# Notebook: a three-helix minibinder on the groove of a TPR protein

A phenylalanine stands out on the surface of this target, a large aromatic ring in a helical groove, with a cysteine and a glutamine close by. Greasy side chains have something to press on here. Around it the character changes quickly: lysines and arginines, a few tyrosines, and a row of asparagines that want hydrogen bonds.

The target is a tetratricopeptide repeat (TPR) protein from Bacillaceae, and the sequence shown may be one domain of it. TPR proteins are built from paired helices that stack into a curved scaffold, often used to hold other proteins. The binder is a 71-residue minibinder.

Target sequence: MDYLPKEEHKKYRFAINNNLGNCFEFQGKYLEAVNYYIEATKYLTYQDPNNAILNLIRCYYTLGDFSNAKKWIQKARSNDSGMIPEKFDIQYKVFETIMADNLTVECMIDIQKLSIDYFLSMNDWMLTAYYSKLFASLYESNNLYKQANSMYKLALQIRNENIQGKNEE

Starting binder sequence: DDDDDAALEAEFDRAVAELEESDDDDEAIRRQQERFSGIAAADFEDSPKAKRLFLSFLLRIVVVLIRKLLR

Folding the sequences together gives this model.
């Protein structure tokens, strides 16, 4: 089909590309994942753009491509029709902070507490698990092993509670 | 371990069937996307077998979506 997709096809094209992005990201193939996530962004009129943009930011950050990660944060904030939901705004702030040239230990701890406390208060177990691992790795890279261990413990607890949901007591 | 893998695979089979048999694809897609957002992939890093099952599941979902797109 050489024409623009019909509106009813956009949901399938978005979901196909997003799931392929997930497949490549899951395998650690972040460049390939980015290509599929960018393709999915062609169908953003179907869904809220923040999740799709965060998929890209996550991959670019992992690749060390802070320039593109920052560009996508700017795109999310400039495409604002007046509001970014707090759930997404906090995630953008995490990446903005941890990619800053003048990142300090105090800033790391402050943004980690702000974000993790928010996700916990909202019972958002998926975001808590992801960001716990993100901060654990960041702390470890900065020789903050006490803080890294605390974050690894939290991530393990979340995984056990959610994966073990099939093993109810 | 084999029992845990069988249960996980059965859960994935049901999720694929739910999408394939759906009467409301907008809702079914929304649910699948929420349930298995990219963050969940990191939770399987410690289990190579669960990791393979999840990857296979994601690809099966893609096949179903392609069939729905193409008829």
């Amino acid at each position: 089909m050489d024409y623009l997709p019909k509106e009813e096809h956009k949901k399938y094209r978005f979901a196909i590309n997003n799931n392929l992005g997930n497949c490549f990201e899951f395998q650690g193939k972040y460049l390939e994942a980015v290509n599929y996530y960018i393709e999915a962004t062609k169908y953003l009129t179907y869904q809220d753009p923040n999740n799709a943009i965060l998929n890209l930011i996550r991959c670019y950050y992992t690749l060390g491509d802070f320039s593109n990660a920052k560009k996508w944060i700017q795109k999310a904030r400039s495409n604002d029709s007046g509001m970014i939901p707090e759930k997404f705004d906090i995630q953008y702030k995490v990446f903005e902070t941890i990619m800053a040239d003048n990142l300090t230990v105090e800033c790391m701890i402050d943004i980690q507490k702000l974000s993790i406390d928010y996700f916990l208060s909202m019972n958002d177990w998926m975001l808590t698990a992801y960001y716990s691992k993100l901060f654990a790795s960041l702390y470890e890279s900065n020789n903050l092993y006490k803080q890294a261990n605390s974050m690894y413990k939290l991530a393990l607890q979340i995984r056990n509670e959610n994966i073990q949901g099939k093993n109810e007591e | 371990d084999d029992d845990d893998d069988a249960a996980l695979e059965a859960e994935f089979d049901r999720a694929v069937a739910e999408l394939e048999e759906s009467d409301d694809d907008d809702e079914a897609i929304r649910r699948q996307q929420e349930r298995f957002s990219g963050i969940a992939a990191a939770d399987f890093e410690d289990s190579p077998k669960a990791k393979r099952l999840f990857l296979s599941f994601l690809l099966r979902i893609v096949v179903v979506l392609i069939r729905k797109l193409l008829r």

The phenylalanine is Phe26 of the target. In the starting model, the binder's Ala41, Phe44, Lys51 and Phe54 all touch it. The binder's helix 4 runs a greasy stripe (Leu55, Leu58, Leu59, Val62, Leu65, Ile66, Leu69) along the target's Cys23, Leu20, Ile16 and their neighbors. Helix 2 brings acidic residues to the target's Lys11 and Tyr12, and helix 3 lies near Met126 and Lys133.

Everything said here about structure or binding is calculated; none of it has been measured.

## Asp43 to Phe

If we introduce Asp43 to Phe in helix 3 of the starting binder, what we will see is tighter binding, by prediction. The mutant becomes the best design so far. Asp43 forms a salt bridge with the target's Lys133. Phe43 gives that up and lies against Met126 and Arg159 instead. Elsewhere, the binder's Asp25 gains a salt bridge with Lys11, and the backbone of Gly38 gains a hydrogen bond to Asn22. One inference is that an uncharged side chain sits more easily beside Met126 than a charged one, enough to outweigh the lost salt bridge.

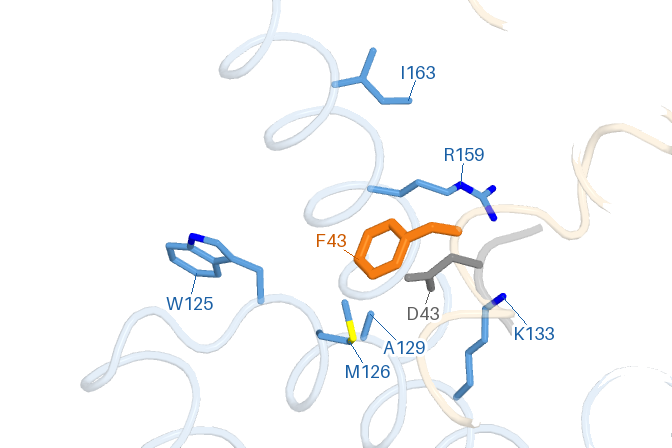
Close-up of Asp43 to Phe, with the old side chain in gray, the new one in orange, and the target's Trp125, Met126, Ala129, Lys133, Arg159 and Ile163 in blue. Only one of the repeated predictions is pictured each time, with dashes for its possible hydrogen bonds; the text follows the consensus of the predictions, so the two can differ.

## Arg35 to Tyr

With Arg35 to Tyr in helix 2, the binder may well bind the target just as before, according to the model. The best design so far keeps its arginine. Arg35 makes only a glancing contact with the target's Met126, and Tyr35 does no more. The binder's Asp26, also in helix 2, loses its contact and hydrogen bond with Tyr46. A likely reading is that position 35 sits too far out for its charge or its ring to matter much.

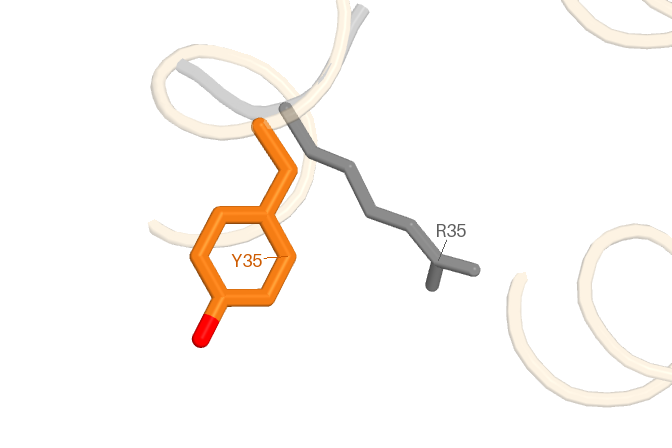
Close-up of Arg35 to Tyr, where no target residue is close enough to be drawn.

## Leu55 to Val

Curator note: with Leu55 to Val in place, the binder plausibly binds the target the same, as computed. The replacement is not carried forward. Leu55 is in helix 4 and touches the target's Cys23, Phe26 and Gln27; Val55 touches the same three. Valine is smaller but just as nonpolar, which probably explains why so little changes. In helix 2, Asp25 loses its salt bridge with Lys11 while Asp26 comes into contact with that same lysine.

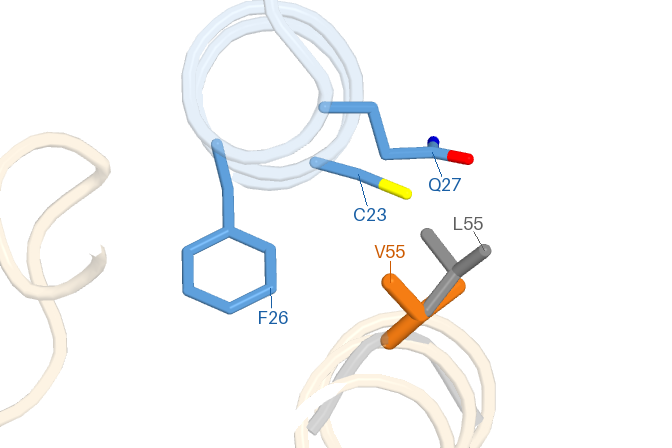
Close-up of Leu55 to Val, with the target's Cys23, Phe26 and Gln27.

## Asp25 to Met

When introduced into this binder, Asp25 to Met has no predicted effect on binding to the target. Aspartate stays in the best design so far. In helix 2, Asp25 has a salt bridge with the target's Lys11 and a hydrogen bond to Tyr12, and it also rests against Tyr12. Met25 keeps only that last contact. Asp26 next door now touches Lys11. The nonpolar contact with Tyr12 may make up for the lost polar ones, though the model doesn't prove it.

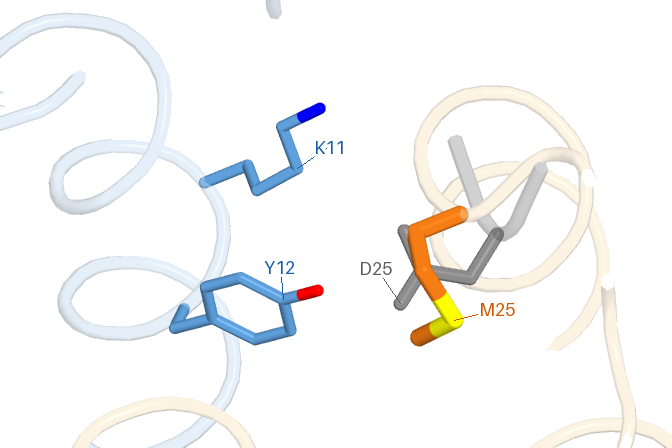
Close-up of Asp25 to Met, with the target's Lys11 and Tyr12.

## Leu58 to Met

If we introduce Leu58 to Met in helix 4, what we will see is steady binding, at least in the prediction. Leucine is retained. Leu58 touches the target's Asn22 and Cys23. The longer Met58 keeps both and also reaches Phe26. Against that, the binder's Asp26 loses a hydrogen bond to Tyr46, and Gln33 loses its contact with Asn18. Swapping one nonpolar side chain for another of similar bulk would be expected to change little.

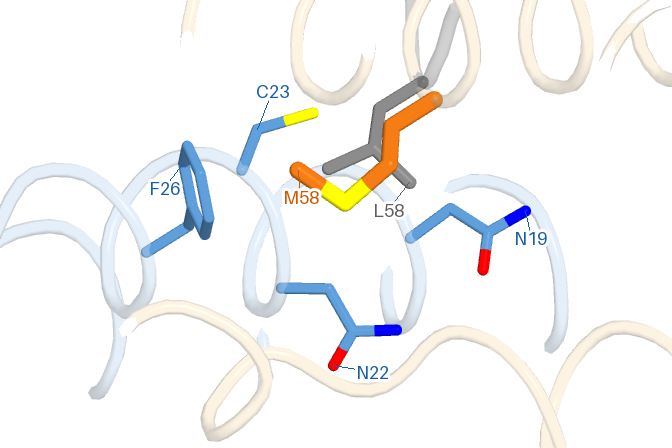
Close-up of Leu58 to Met, with the target's Asn19, Asn22, Cys23 and Phe26.

## Ile39 to Pro

With Ile39 to Pro in helix 3, the binder may well bind the target more avidly, the calculation suggests. The mutant, which already carries Phe43, becomes the best design so far. Ile39 touches the target's Arg58, Met126 and Tyr130. Pro39 keeps Arg58 and Tyr130 and trades Met126 for Leu127. Nearby, Ala42 gains contact with Tyr130 and a backbone hydrogen bond to Lys133. Other contacts go: Asp25 loses its salt bridge with Lys11, Asp26 its hydrogen bond to Tyr46, and Gly38 its backbone hydrogen bond to Asn22. This mixed tally doesn't settle why proline does better.

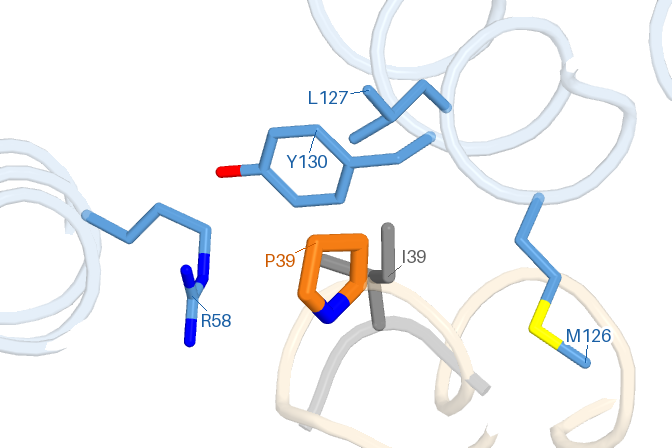
Close-up of Ile39 to Pro, with the target's Arg58, Met126, Leu127 and Tyr130.

## Pro39 to Met

Curator note: with Pro39 to Met in place, the binder plausibly binds the target worse, as modelled. Proline stays. Met39 touches everything Pro39 does (Arg58, Leu127 and Tyr130 of the target) and adds Met126. Two neighbors lose out, though: Ala40 lets go of Met126, and Ala42 of Ala129 and Tyr130. Isoleucine and methionine both rank below proline here while touching plenty of the target, so the amount of contact isn't the explanation. Proline's stiffness, which limits how the backbone can move, is one possible reason.

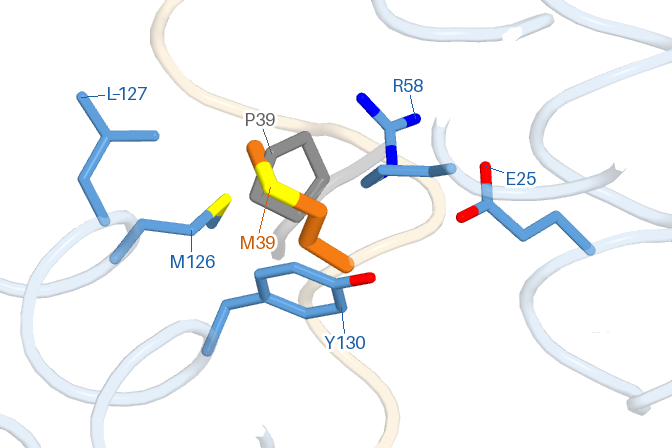
Close-up of Pro39 to Met, with the target's Glu25, Arg58, Met126, Leu127 and Tyr130.

## Ala42 to Ser

When introduced into this binder, Ala42 to Ser has no effect on predicted binding to the target. The best design so far keeps alanine. Ala42, in helix 3, touches the target's Ala129 and Tyr130, and its backbone hydrogen-bonds to Lys133. Ser42 loses Tyr130 but keeps the other two. Serine is nearly as small as alanine, and the hydrogen bond comes from the backbone, so it is reasonable that the swap costs little.

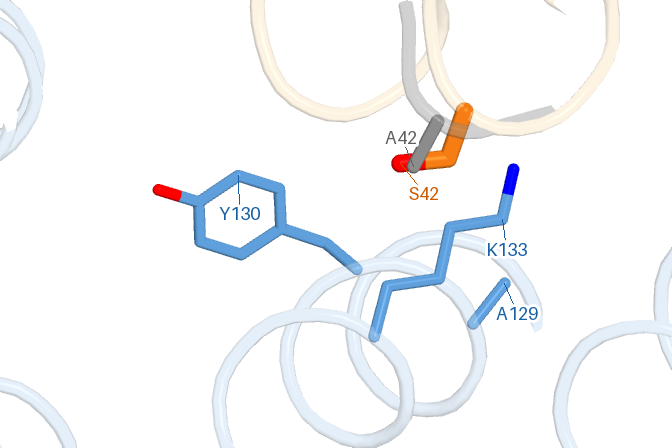
Close-up of Ala42 to Ser, with the target's Ala129, Tyr130 and Lys133.

## Asp4 to Asn

If we introduce Asp4 to Asn in helix 1, what we will see is steady binding, in computed terms. The replacement isn't adopted. Asp4 touches the target's Gln164 and hydrogen-bonds to it, while Asn4 has no lasting contact with the target. Phe43 also loses its contact with Ile163. That the ranking holds suggests this single polar contact adds little to the predicted binding.

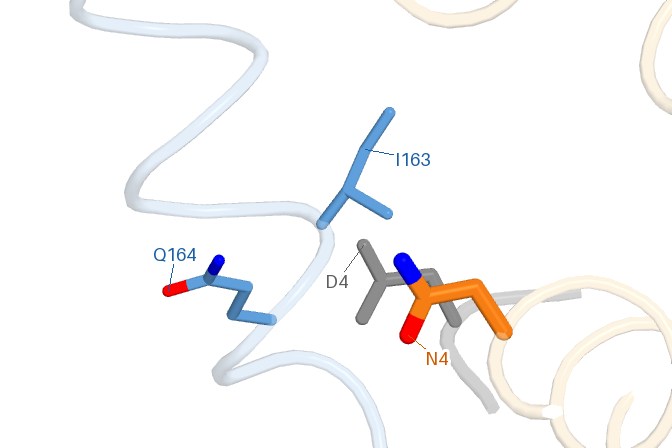
Close-up of Asp4 to Asn, with the target's Ile163 and Gln164.

## Arg14 to His

With Arg14 to His in helix 1, the binder may well bind the target just as before, if the model is right. Arginine remains. Neither side chain has a steady contact with the target, which fits the flat result. Changes do appear elsewhere: the binder's Glu45 comes to rest on Lys133, and Arg71 gains a hydrogen bond to Tyr12. Neither shifts the ranking.

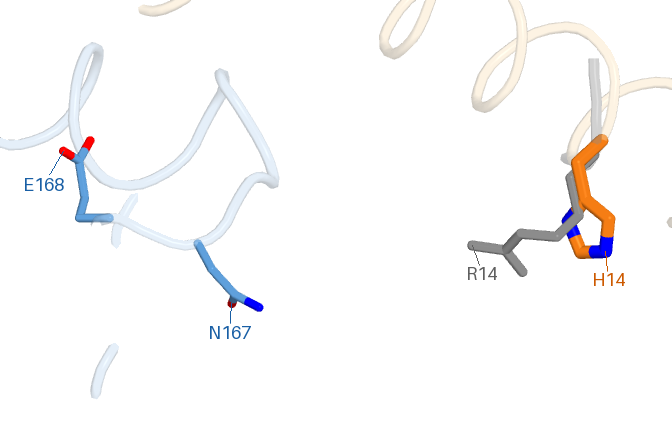
Close-up of Arg14 to His, with the target's Asn167 and Glu168.

## Phe36 to Tyr

Curator note: with Phe36 to Tyr in place, the binder plausibly binds the target the same, by calculation. Phenylalanine is kept. What position 36 in helix 2 gives the target is a hydrogen bond from its backbone to Asn22, and that is present with either side chain. Tyrosine adds only a hydroxyl to the same ring, so a small effect is unsurprising. Gln33 gains a hydrogen bond to Asn19 without any visible benefit.

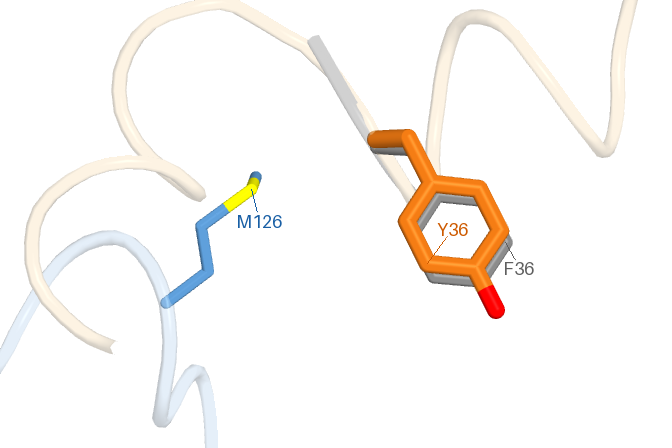
Close-up of Phe36 to Tyr, with the target's Met126.

## Phe43 to Asn

When introduced into this binder, Phe43 to Asn has no effect on expected binding to the target. The best design so far keeps Phe43. This is a surprise from the contacts alone. Phe43 touches Trp125, Met126, Ala129, Ile158, Arg159, Asn162 and Ile163 of the target, whereas Asn43 only grazes Ala129 and Arg159. Asp46 gains a salt bridge with Arg159 and Arg71 a hydrogen bond to Tyr12, which may compensate. Phenylalanine and asparagine share one thing that the original aspartate lacks: neither is charged. The earlier gain may therefore owe more to losing the charge than to gaining a ring.

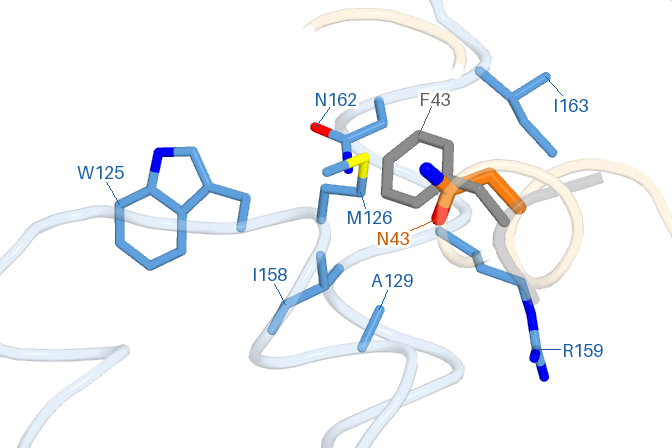
Close-up of Phe43 to Asn, with the target's Trp125, Met126, Ala129, Ile158, Arg159, Asn162 and Ile163.

## Asp26 to Leu

If we introduce Asp26 to Leu in helix 2, what we will see is steady binding, the model predicts. Aspartate is retained. Asp26 touches the target's Lys11 and forms a salt bridge with it. Leu26 loses the salt bridge, still touches Lys11, and adds Tyr46. The new nonpolar contact plausibly offsets the lost charge pairing.

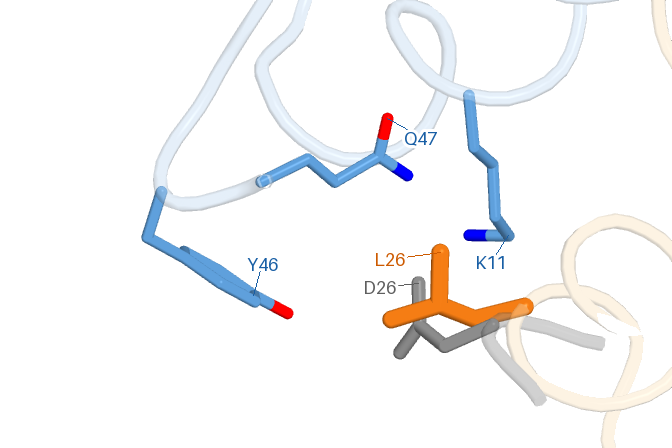
Close-up of Asp26 to Leu, with the target's Lys11, Tyr46 and Gln47.

## Lys51 to Met

With Lys51 to Met in helix 4, the binder may well bind the target just as before, as far as computation can tell. Lysine stays. Both side chains lie against the target's Phe26. They are similar in length, and lysine's long carbon chain can meet an aromatic ring much as methionine does, which probably accounts for the tie. Gln33 gains a hydrogen bond to Asn19, and Asp46 a salt bridge with Arg159.

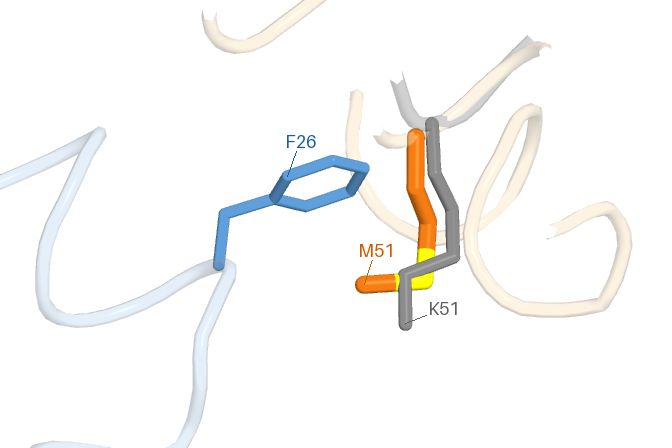
Close-up of Lys51 to Met, with the target's Phe26.

## Phe54 to Ile

Curator note: with Phe54 to Ile in place, the binder plausibly binds the target the same, according to prediction. The replacement is left out. Phe54 and Ile54, in helix 4, both touch the target's Phe26, so a nonpolar side chain seems to be enough and a ring isn't required. Around them, salt bridges appear from Asp25 to Lys11 and from Asp46 to Arg159, while Gln33 loses its hydrogen bond to Asn18 and Ala42 its contact with Ala129.

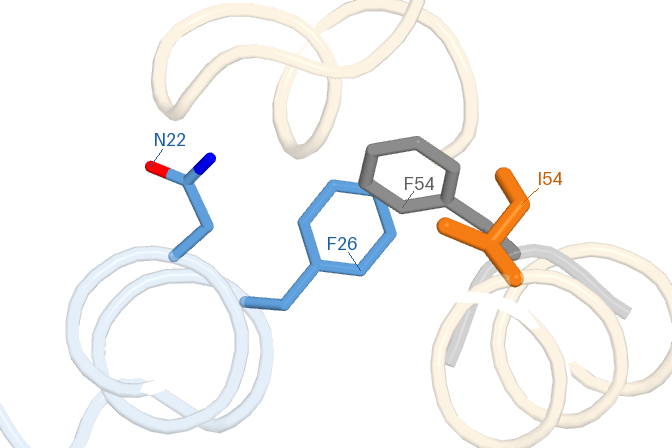
Close-up of Phe54 to Ile, with the target's Asn22 and Phe26.

## Ala41 to Trp

When introduced into this binder, Ala41 to Trp has no effect on modelled binding to the target. Alanine is kept. Ala41, in helix 3, touches only the target's Phe26. Trp41 touches Phe26, Glu25 and Tyr130 and hydrogen-bonds to Glu25. Meanwhile Gln32 loses its hydrogen bond to Asn19, and Phe36 its backbone hydrogen bond to Asn22. The likeliest reading is that the large ring earns contacts locally and costs others nearby.

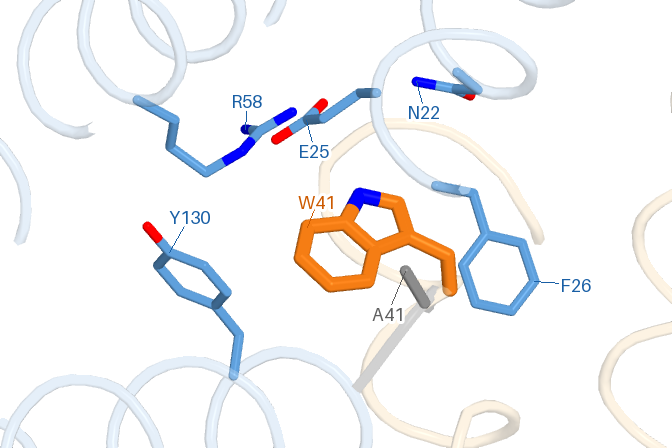
Close-up of Ala41 to Trp, with the target's Asn22, Glu25, Phe26, Arg58 and Tyr130.

## Asp25 to Tyr

If we introduce Asp25 to Tyr in helix 2, what we will see is much looser binding, in the prediction. Aspartate stays. Asp25 hydrogen-bonds to the target's Tyr12 and rests against it; Tyr25 keeps the contact but loses the hydrogen bond. That loss can't be the whole story, because Met25 lost it too and held level, though in an earlier background with Ile39. Tyrosine's bulky, rigid ring is a more likely culprit. Phe36 also loses its backbone hydrogen bond to Asn22.

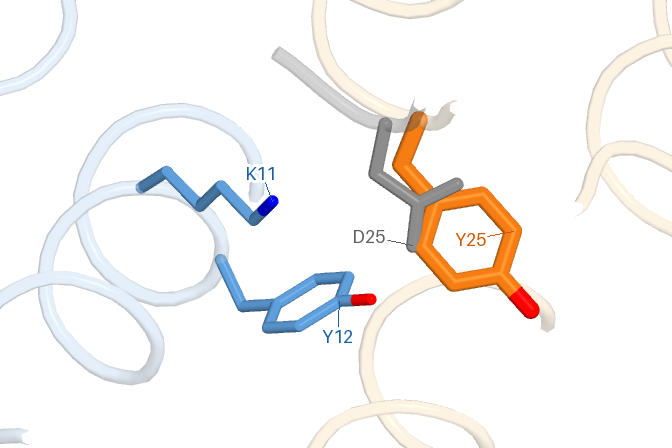
Close-up of Asp25 to Tyr, with the target's Lys11 and Tyr12.

## Phe44 to Tyr

With Phe44 to Tyr in helix 3, the binder may well bind the target more avidly, by the model's reckoning. The mutant becomes the best design so far. Phe44 and Tyr44 both touch the target's Phe26, and the only other change listed is a loss, Phe43 letting go of Ile163. The contacts don't explain the gain. All that differs at this position is the added hydroxyl, which makes the ring more polar.

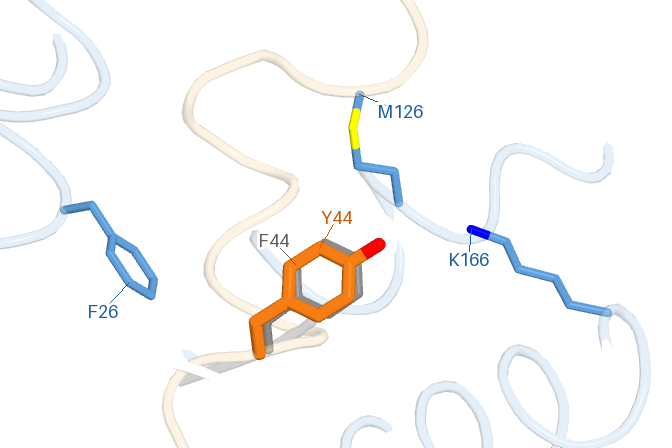
Close-up of Phe44 to Tyr, with the target's Phe26, Met126 and Lys166.

## The best design overall

The best design overall carries three replacements: Asp43 to Phe, Ile39 to Pro and Phe44 to Tyr. Its predicted binding is far better than that of the starting binder, and the model is confident of the interface.

Final binder sequence: DDDDDAALEAEFDRAVAELEESDDDDEAIRRQQERFSGPAAAFYEDSPKAKRLFLSFLLRIVVVLIRKLLR

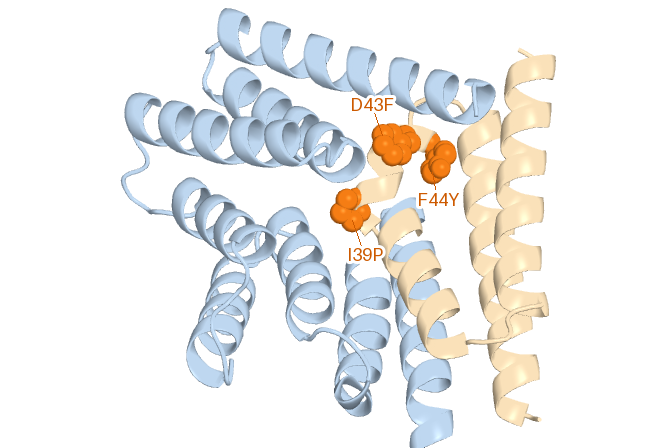
The whole final complex, with the target in pale blue, the binder in pale orange, and the side chains that differ from the start shown as orange spheres.

## What this target wants from a binder

The predictions favor a greasy helix in the groove. Leu55, Leu58, Leu59, Val62, Leu65, Ile66 and Leu69 of the binder's helix 4 line up along the target's Cys23, Asn22, Leu20, Ile16, Ala15 and Tyr12. The exact shape looks flexible where it was tried: valine at 55 and methionine at 58 both hold level. The other positions in this stripe were not varied, so their importance is read from contacts alone.

Phe26 of the target wants nonpolar surface against it. Phenylalanine or isoleucine serves at 54, and lysine or methionine at 51. At 44, tyrosine is favored over phenylalanine, for reasons the contacts don't show. At 41, alanine is enough, and tryptophan's extra contacts bring no predicted gain.

Helix 3 is where the other gains arise. Position 39 favors proline over both isoleucine and methionine. Position 43 favors phenylalanine over aspartate, but asparagine does as well as phenylalanine, so the safer lesson is to avoid the negative charge there rather than to insist on a ring. At 42, a small residue suits, with its backbone bonded to Lys133.

On helix 2, an acid at 25 or 26 can meet Lys11 or Tyr12, yet neither is essential: methionine at 25 and leucine at 26 hold level. What to avoid is tyrosine at 25, the most damaging replacement seen. Gln32, Gln33 and the backbone of Phe36 offer hydrogen bonds to the target's Asn19, Asn18 and Asn22, though the two glutamines were never replaced.

Positions 4, 14 and 35, at the margins, change little when replaced, so effort is better spent elsewhere. The broadest lesson is about counting: more contacts did not reliably mean better predicted binding. Met39 and Trp41 gained contacts of their own without a gain in ranking, and Asn43 lost most of its contacts without a drop.